# Shaping a nanobody against a response regulator

The target is a response regulator transcription factor from Reichenbachiellaceae, possibly a single domain of it.

Target sequence: MHNSLTKRENQVLKLILAEMSNAAIAEQLEISEKTVESHRKSIYLKTGTKTIVGLVKFVIQSKIIRIN

Starting nanobody, numbered sequentially: EVQLLESGGGEVQPGGSLRLSCAASGFTISNYFMSWYRQAPGKQREWVSVILASGLTLYAESVKGRFTISRDNAKNTLYLQMSSLRAEDTAVYYCVRINVLDISDDGRFDSYWGQGTLVTVKP

A model of the two together, with the target as the first chain:
């Protein structure tokens, strides 16, 4: 199972879920757009998803949501 | 203080409709993923629907075409319009705020849950 994201990948994941562009993510994290795309590809691979819709469903359905 | 106050549950016949409401306070709902979950007696909590900060909506396959999630940002209120109700829709329905901007060290997102509103679809 490829559901272990790195700390940087978790940072990128939350910005993807906030529907930020690669350029906006790159600016916020002070990295290149190419690096953002590399992280995005890794996230999709590790989660087994290909789209933001799939990624949102993965987050919601994989029980990675803490109940407070 | 964050609060989620669900209302609109009740008893209905099969094929009937209900509209659930969730009045939110202490935060702005358009900044979060807002979601409905449900829990039938003896079953695990089940995701029903979500509306993203952008307004994009997603549904569990079991409710697609019958349920509509929406929000009124001016009233800070989340809705679930339920139609063509079936006995299997009987559950406590929870309004849930998911904070996608705050991921824990273990990779989980925080959620805040209301107390729930009971929907009973008579057999």
């Amino acid at each position: 199972m490829h559901n272990s994201l790195t700390k940087r990948e978790n940072q990128v994941l939350k910005l993807i879920l906030a529907e930020m562009s690669n350029a906006a993510i790159a600016e916020q994290l002070e990295i290149s757009e190419k690096t953002v795309e590399s992280h995005r590809k890794s996230i999709y691979l590790k989660t087994g998803t290909k789209t933001i819709v799939g990624l949102v469903k993965f987050v919601i359905q994989s029980k990675i949501i803490r109940i407070n | 203080e964050v609060q989620l106050l669900e209302s609109g549950g009740g008893e209905v016949q099969p094929g009937g409709s209900l509209r659930l409401s969730c009045a939110a306070s202490g935060f702005t709902i358009s900044n979060y993923f807002m979601s409905w979950y449900r829990q039938a007696p003896g079953k695990q909590r089940e995701w029903v629907s979500v509306i993203l900060a952008s307004g994009l909506t997603l549904y569990a396959e079991s409710v697609k075409g019958r349920f509509t999630i929406s929000r009124d940002n001016a009233k800070n209120t989340l809705y679930l319009q339920m139609s063509s109700l079936r006995a299997e829709d009987t559950a406590v329905y929870y309004c849930v705020r998911i904070n996608v901007l705050d991921i824990s060290d273990d990779g989980r997102f925080d959620s805040y849950w209301g107390q729930g509103t009971l929907v009973t679809v008579k057999p």

All structures and binding effects here are computed predictions, with none measured in the lab.

## The CDR2 and CDR3 loops

What does S54R do in the binder's CDR2, where Ser54 hydrogen-bonds to the target's Glu19? The prediction is essentially level, and the starting design remains the current lead. Arginine keeps the backbone bond and trades the side-chain bond for packing against Glu19, perhaps an even exchange.

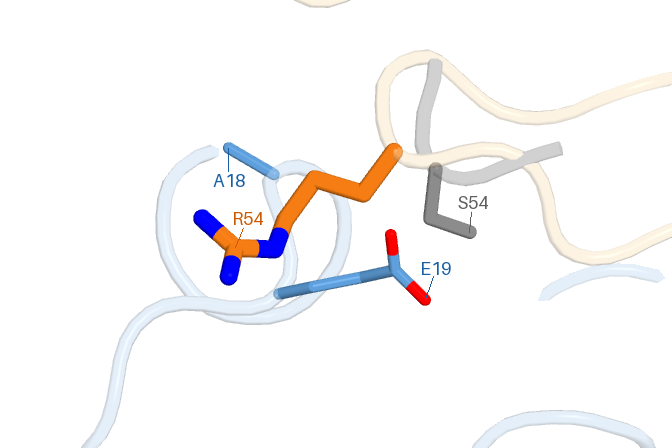
S54R beside target Ala18 and Glu19, with the old side chain gray, the new one orange and target residues blue. These views use one predicted model apiece and draw its polar contacts as dashes; a bond that most other predictions lack is treated as absent in the text.

How about A53R with R108Y, when Ala53 has no lasting contact and Arg108, in CDR3, rests on target Ile64? The pair is a predicted gain and becomes the current lead. Arg53 lies against target Ala18 and bonds to its backbone, while Tyr108 meets target His2, Ile64 and Arg66. Added contact and less positive charge near Arg66 may both help, but this round cannot separate the swaps.

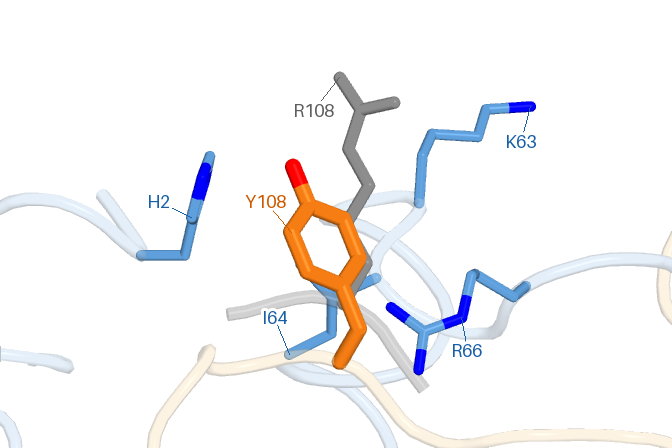
R108Y with target His2, Lys63, Ile64 and Arg66.

What happens when V100A trims a valine that sits against target Ala18? It comes out behind in the prediction. Alanine only grazes target Lys14, Leu17 and Ala18, and binder Arg53 stops packing against Ala18, so valine's bulk probably keeps this patch snug.

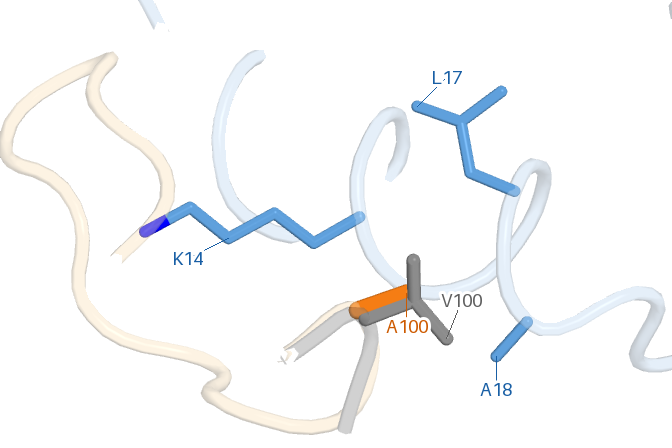
V100A near target Lys14, Leu17 and Ala18.

Binder Ile103 touches target Gln11 and Leu15, and binder Ser111 bonds to the backbone of target Arg66, so what follows from I103L with S111A? Together they are expected to hurt. Leu103 reaches target Gln28 but drops the backbone bond to Gln11, and Ala111 bonds to target Asn68 instead of Arg66. Either lost attachment could be responsible.

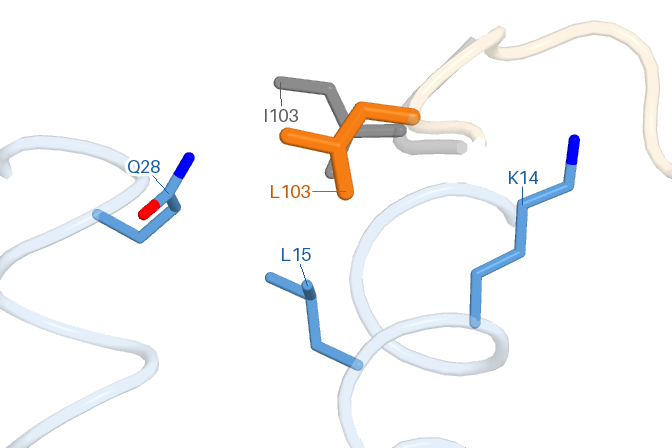
I103L alongside target Lys14, Leu15 and Gln28.

## Along the target's helices

How does L58F fare, given that Leu58 nestles against target Val53, Val56 and Lys57? It is a predicted loss. The ring misses Lys57, and binder Phe33 loses touch with Val56. A flat aromatic seems to fit this helix less well than branched leucine.

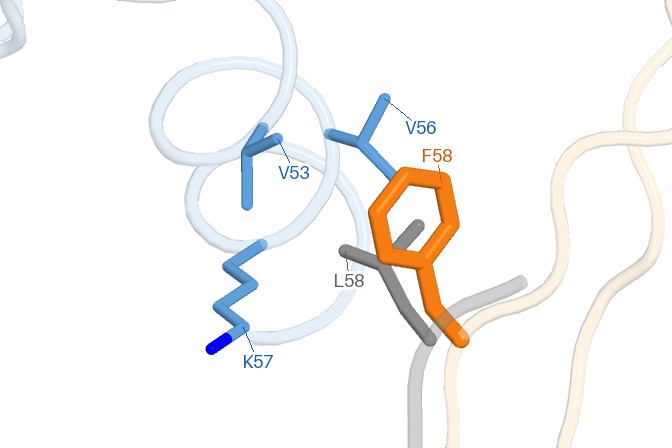
L58F facing target Val53, Val56 and Lys57.

What if V100A and I103L come together, changing the residues that meet target Ala18, Gln11 and Leu15? The variant is inferior by the score. Those contacts survive and Leu103 adds target Gln28, though binder Phe33 parts from target Val56. The contacts offer no clear explanation.

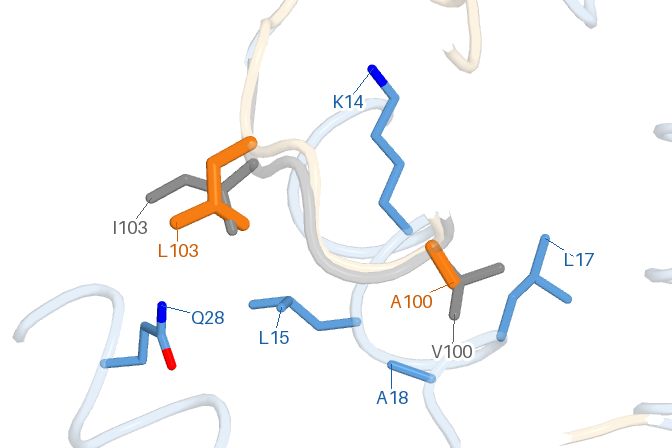
I103L and V100A among target Lys14, Leu15, Leu17, Ala18 and Gln28.

And L58Y, which puts tyrosine where leucine meets target Val53, Val56 and Lys57? This design is expected to be a weaker binder. Like phenylalanine, tyrosine keeps the valines and loses Lys57, suggesting that the ring's shape matters more than its hydroxyl.

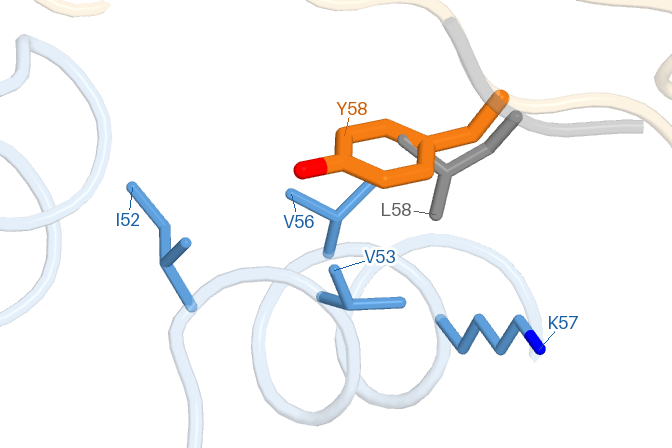
L58Y with target Ile52, Val53, Val56 and Lys57.

What comes of D106E with F109R? Asp106 forms salt bridges with target Lys14 and Arg66, while Phe109 sits among target Leu13, Lys14, Leu17, Val59, Ile64 and Ile65, its backbone bonded to Ile64 and Arg66. The predicted loss is large, and the binder can no longer be placed reliably. Burying a charge in a greasy pocket is the likely cause, although neither swap is tested alone.

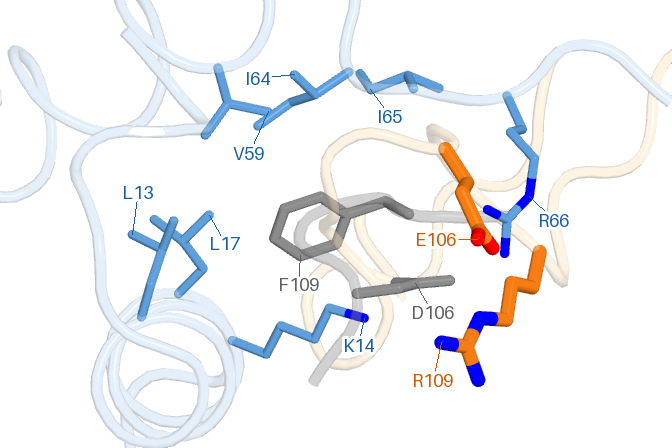
F109R and D106E overlaid on the earlier pose, near target Leu13, Lys14, Leu17, Val59 and Arg66.

Binder Leu56 just brushes target Val53, and binder Leu58 covers target Val53, Val56 and Lys57, so how does L56A with L58F do? It falls behind in the prediction. Ala56 has no stable partner, and Phe58 again misses Lys57, so shrinking a neighbor apparently does not accommodate the ring.

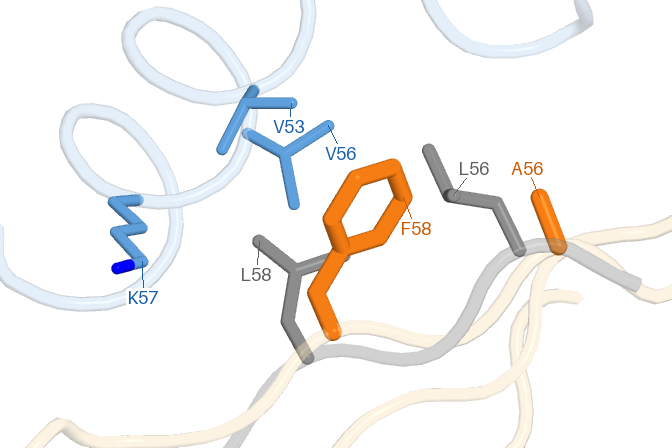
L58F and L56A opposite target Val53, Val56 and Lys57.

What does V50K make of a position only lightly in contact with target Val56 and Ile60? It is expected to hurt badly, and no dependable binding arrangement emerges. There is probably neither room nor a countercharge for lysine beside these hydrophobic residues.

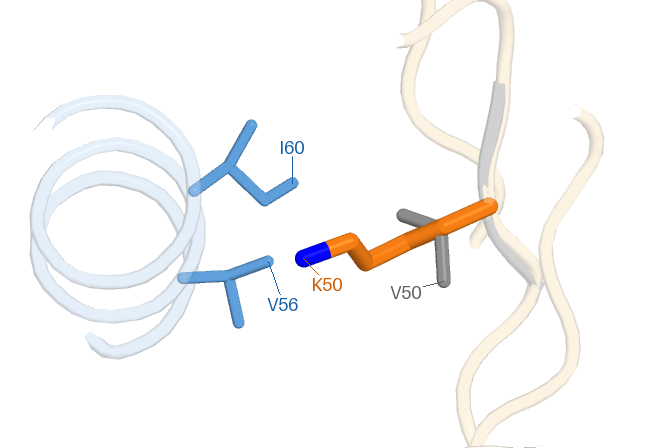
V50K overlaid on the earlier pose, by target Val56 and Ile60.

## CDR1, CDR3 and the target's strand

How do V100A and S111A combine, with valine resting on target Ala18 and serine bonded to the backbone of target Arg66? The result is far inferior by the score, with the binder's placement uncertain. Loosening CDR3 at both a helix and the strand may be more than the interface can absorb.

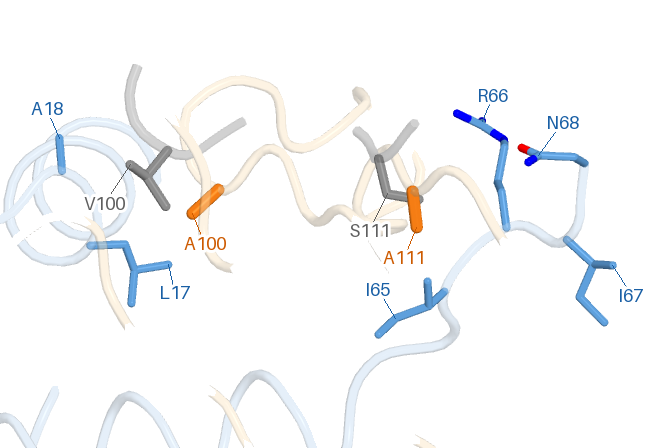
S111A and V100A with target Leu17, Ala18 and Ile65 through Asn68.

What about F33L in CDR1, where Phe33 presses against target Leu17 and Val56? It brings a large predicted gain and becomes the current lead. Leu33 merely skims Leu17, and binder Asp106 loses its salt bridge to target Lys14, so the contacts do not explain the result. A smaller side chain may let the surrounding surfaces settle together.

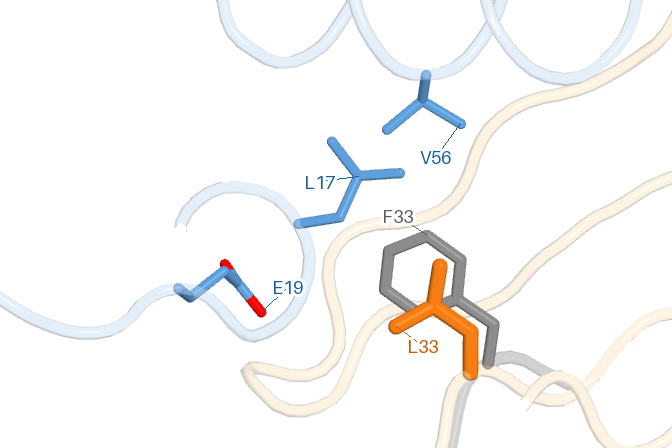
F33L near target Leu17, Glu19 and Val56.

What does Y108R do by restoring arginine where tyrosine now lies against target Ile64 and Arg66? It comes out behind in the prediction. Arg108 stays on Arg66 but loses Ile64. Tyrosine plausibly suits this spot because it covers hydrophobic surface without bringing positive charges together.

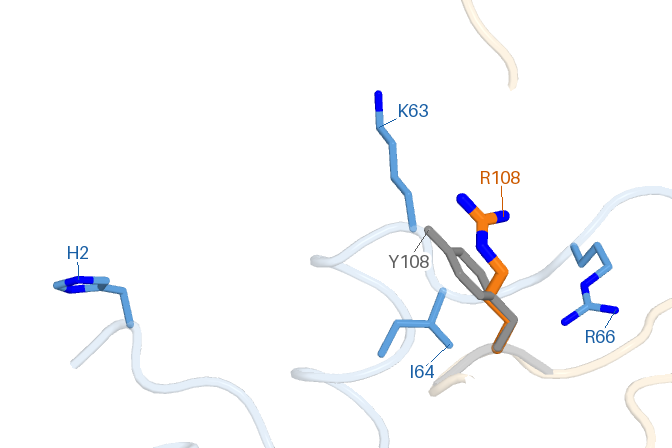
Y108R beside target His2, Lys63, Ile64 and Arg66.

What happens with D102W and S111H, which replace an aspartate salt-bridged to target Lys14 and a serine paired with the backbone of target Arg66 and Asn68? The design is expected to be a much weaker binder. It shifts on the target, and neither new residue holds a contact. Bulky rings seem poor substitutes for these small polar anchors, though their separate effects are unknown.

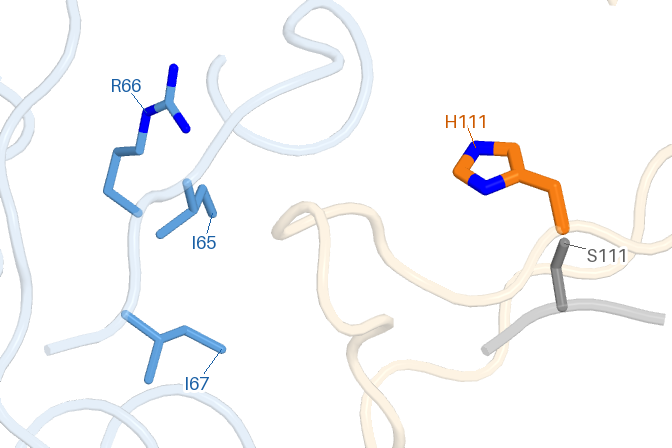
S111H next to target Ile65, Arg66 and Ile67.

## Around the target's Glu19 and Arg66

How does S54R play out in the current lead, where Ser54 still hydrogen-bonds to target Glu19? The prediction hardly moves, and serine stays. Arginine lies along Glu19 and bonds to its backbone, which may compensate for the missing hydroxyl.

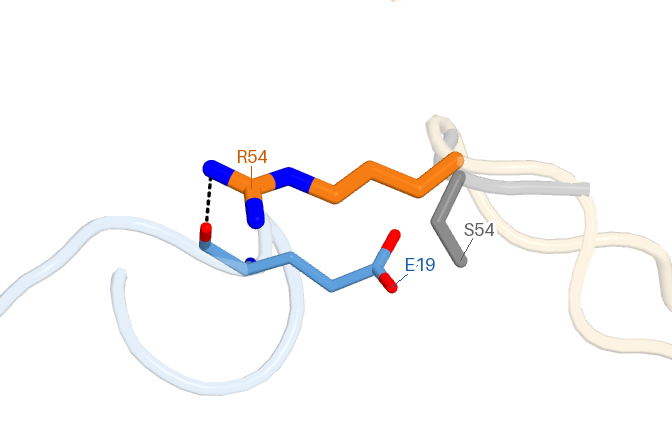
S54R with target Glu19.

What if S54I replaces that same partner of target Glu19 with isoleucine? This is a large predicted loss. Ile54 keeps its backbone bond and touches Glu19, but its side chain cannot hydrogen-bond. It probably shields the charged group from water and offers nothing polar in return.

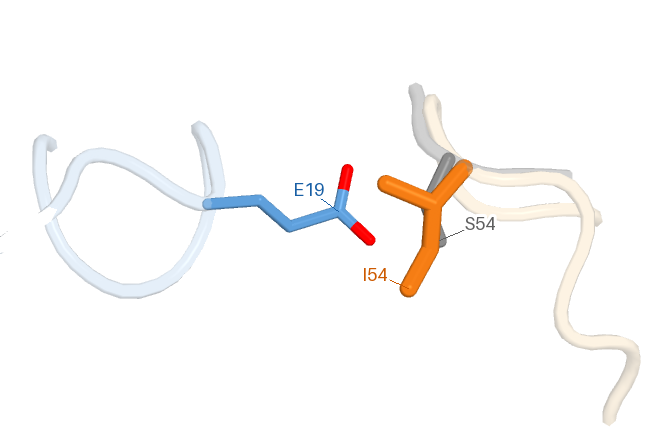
S54I against target Glu19.

Where do R53A and Y108R lead, with Arg53 holding target Ala18 and Glu19, and Tyr108 covering target Ile64 and Arg66? They land far behind in the prediction. Ala53 keeps only its backbone bond to Glu19, and Arg108 puts like charge beside Arg66. Since Y108R alone costs less, Arg53 probably contributes too.

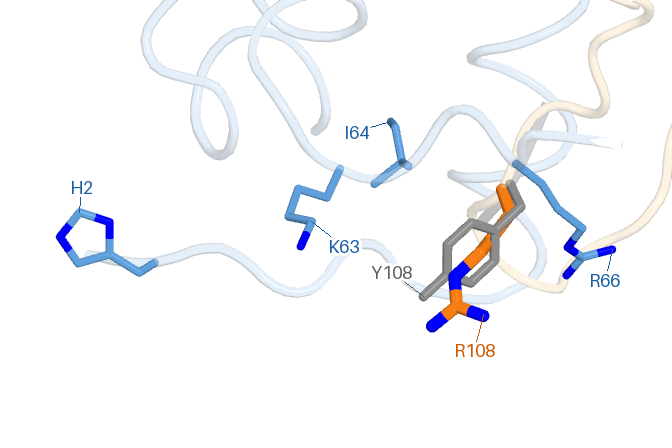
Y108R among target His2, Lys63, Ile64 and Arg66.

What is the effect of S54D with D106R, when Ser54 bonds to target Glu19 and Asp106 forms a salt bridge with target Arg66? The pair is expected to hurt. Asp54 sets a negative charge near Glu19, and Arg106 gives up the bridge while making a backbone bond to target Lys14. Either charge change could account for the loss.

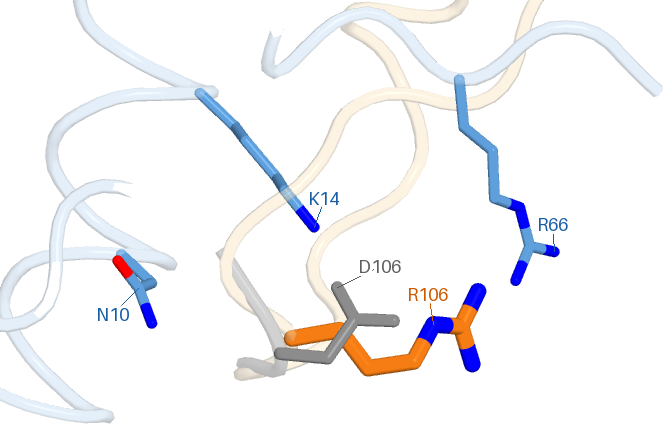
D106R near target Asn10, Lys14 and Arg66.

## The whole interface

The best design carries F33L, A53R and R108Y. It is far superior to the start by the score, and its interface is modelled with confidence.

Its sequence: EVQLLESGGGEVQPGGSLRLSCAASGFTISNYLMSWYRQAPGKQREWVSVILRSGLTLYAESVKGRFTISRDNAKNTLYLQMSSLRAEDTAVYYCVRINVLDISDDGYFDSYWGQGTLVTVKP

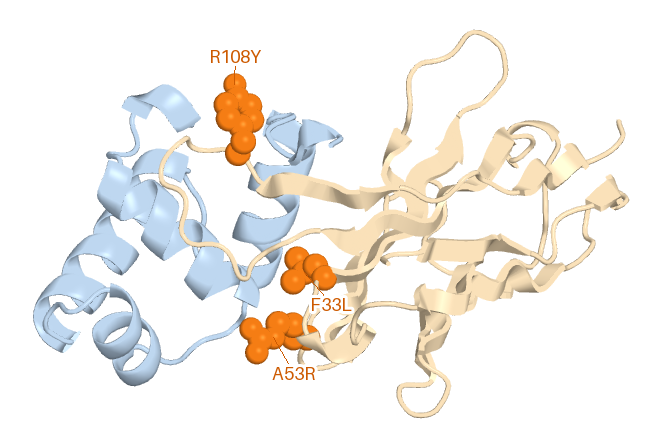
The final complex, with the target pale blue, the binder pale orange and side chains changed from the start as orange spheres.

The predictions favor a CDR3 that fills the target's hydrophobic pocket with Phe109 and pairs with its terminal strand through that residue and a small, polar Ser111. Acidic binder residues at 102 and 106 complement target Lys14 and Arg66, and tyrosine is preferred to arginine at binder position 108. In CDR2, Arg53 reaches target Ala18, while binder position 54 does best with serine or arginine, both able to donate hydrogen bonds near target Glu19.

Against the helices, the predictions favor medium-sized aliphatic side chains on the binder: Leu33, Val50, Leu58, Val100 and Ile103. They disfavor phenylalanine at 33, aromatic rings at 58, alanine at 100, isoleucine at 54, and positive charge facing hydrophobic surface, as at 50 and probably 109.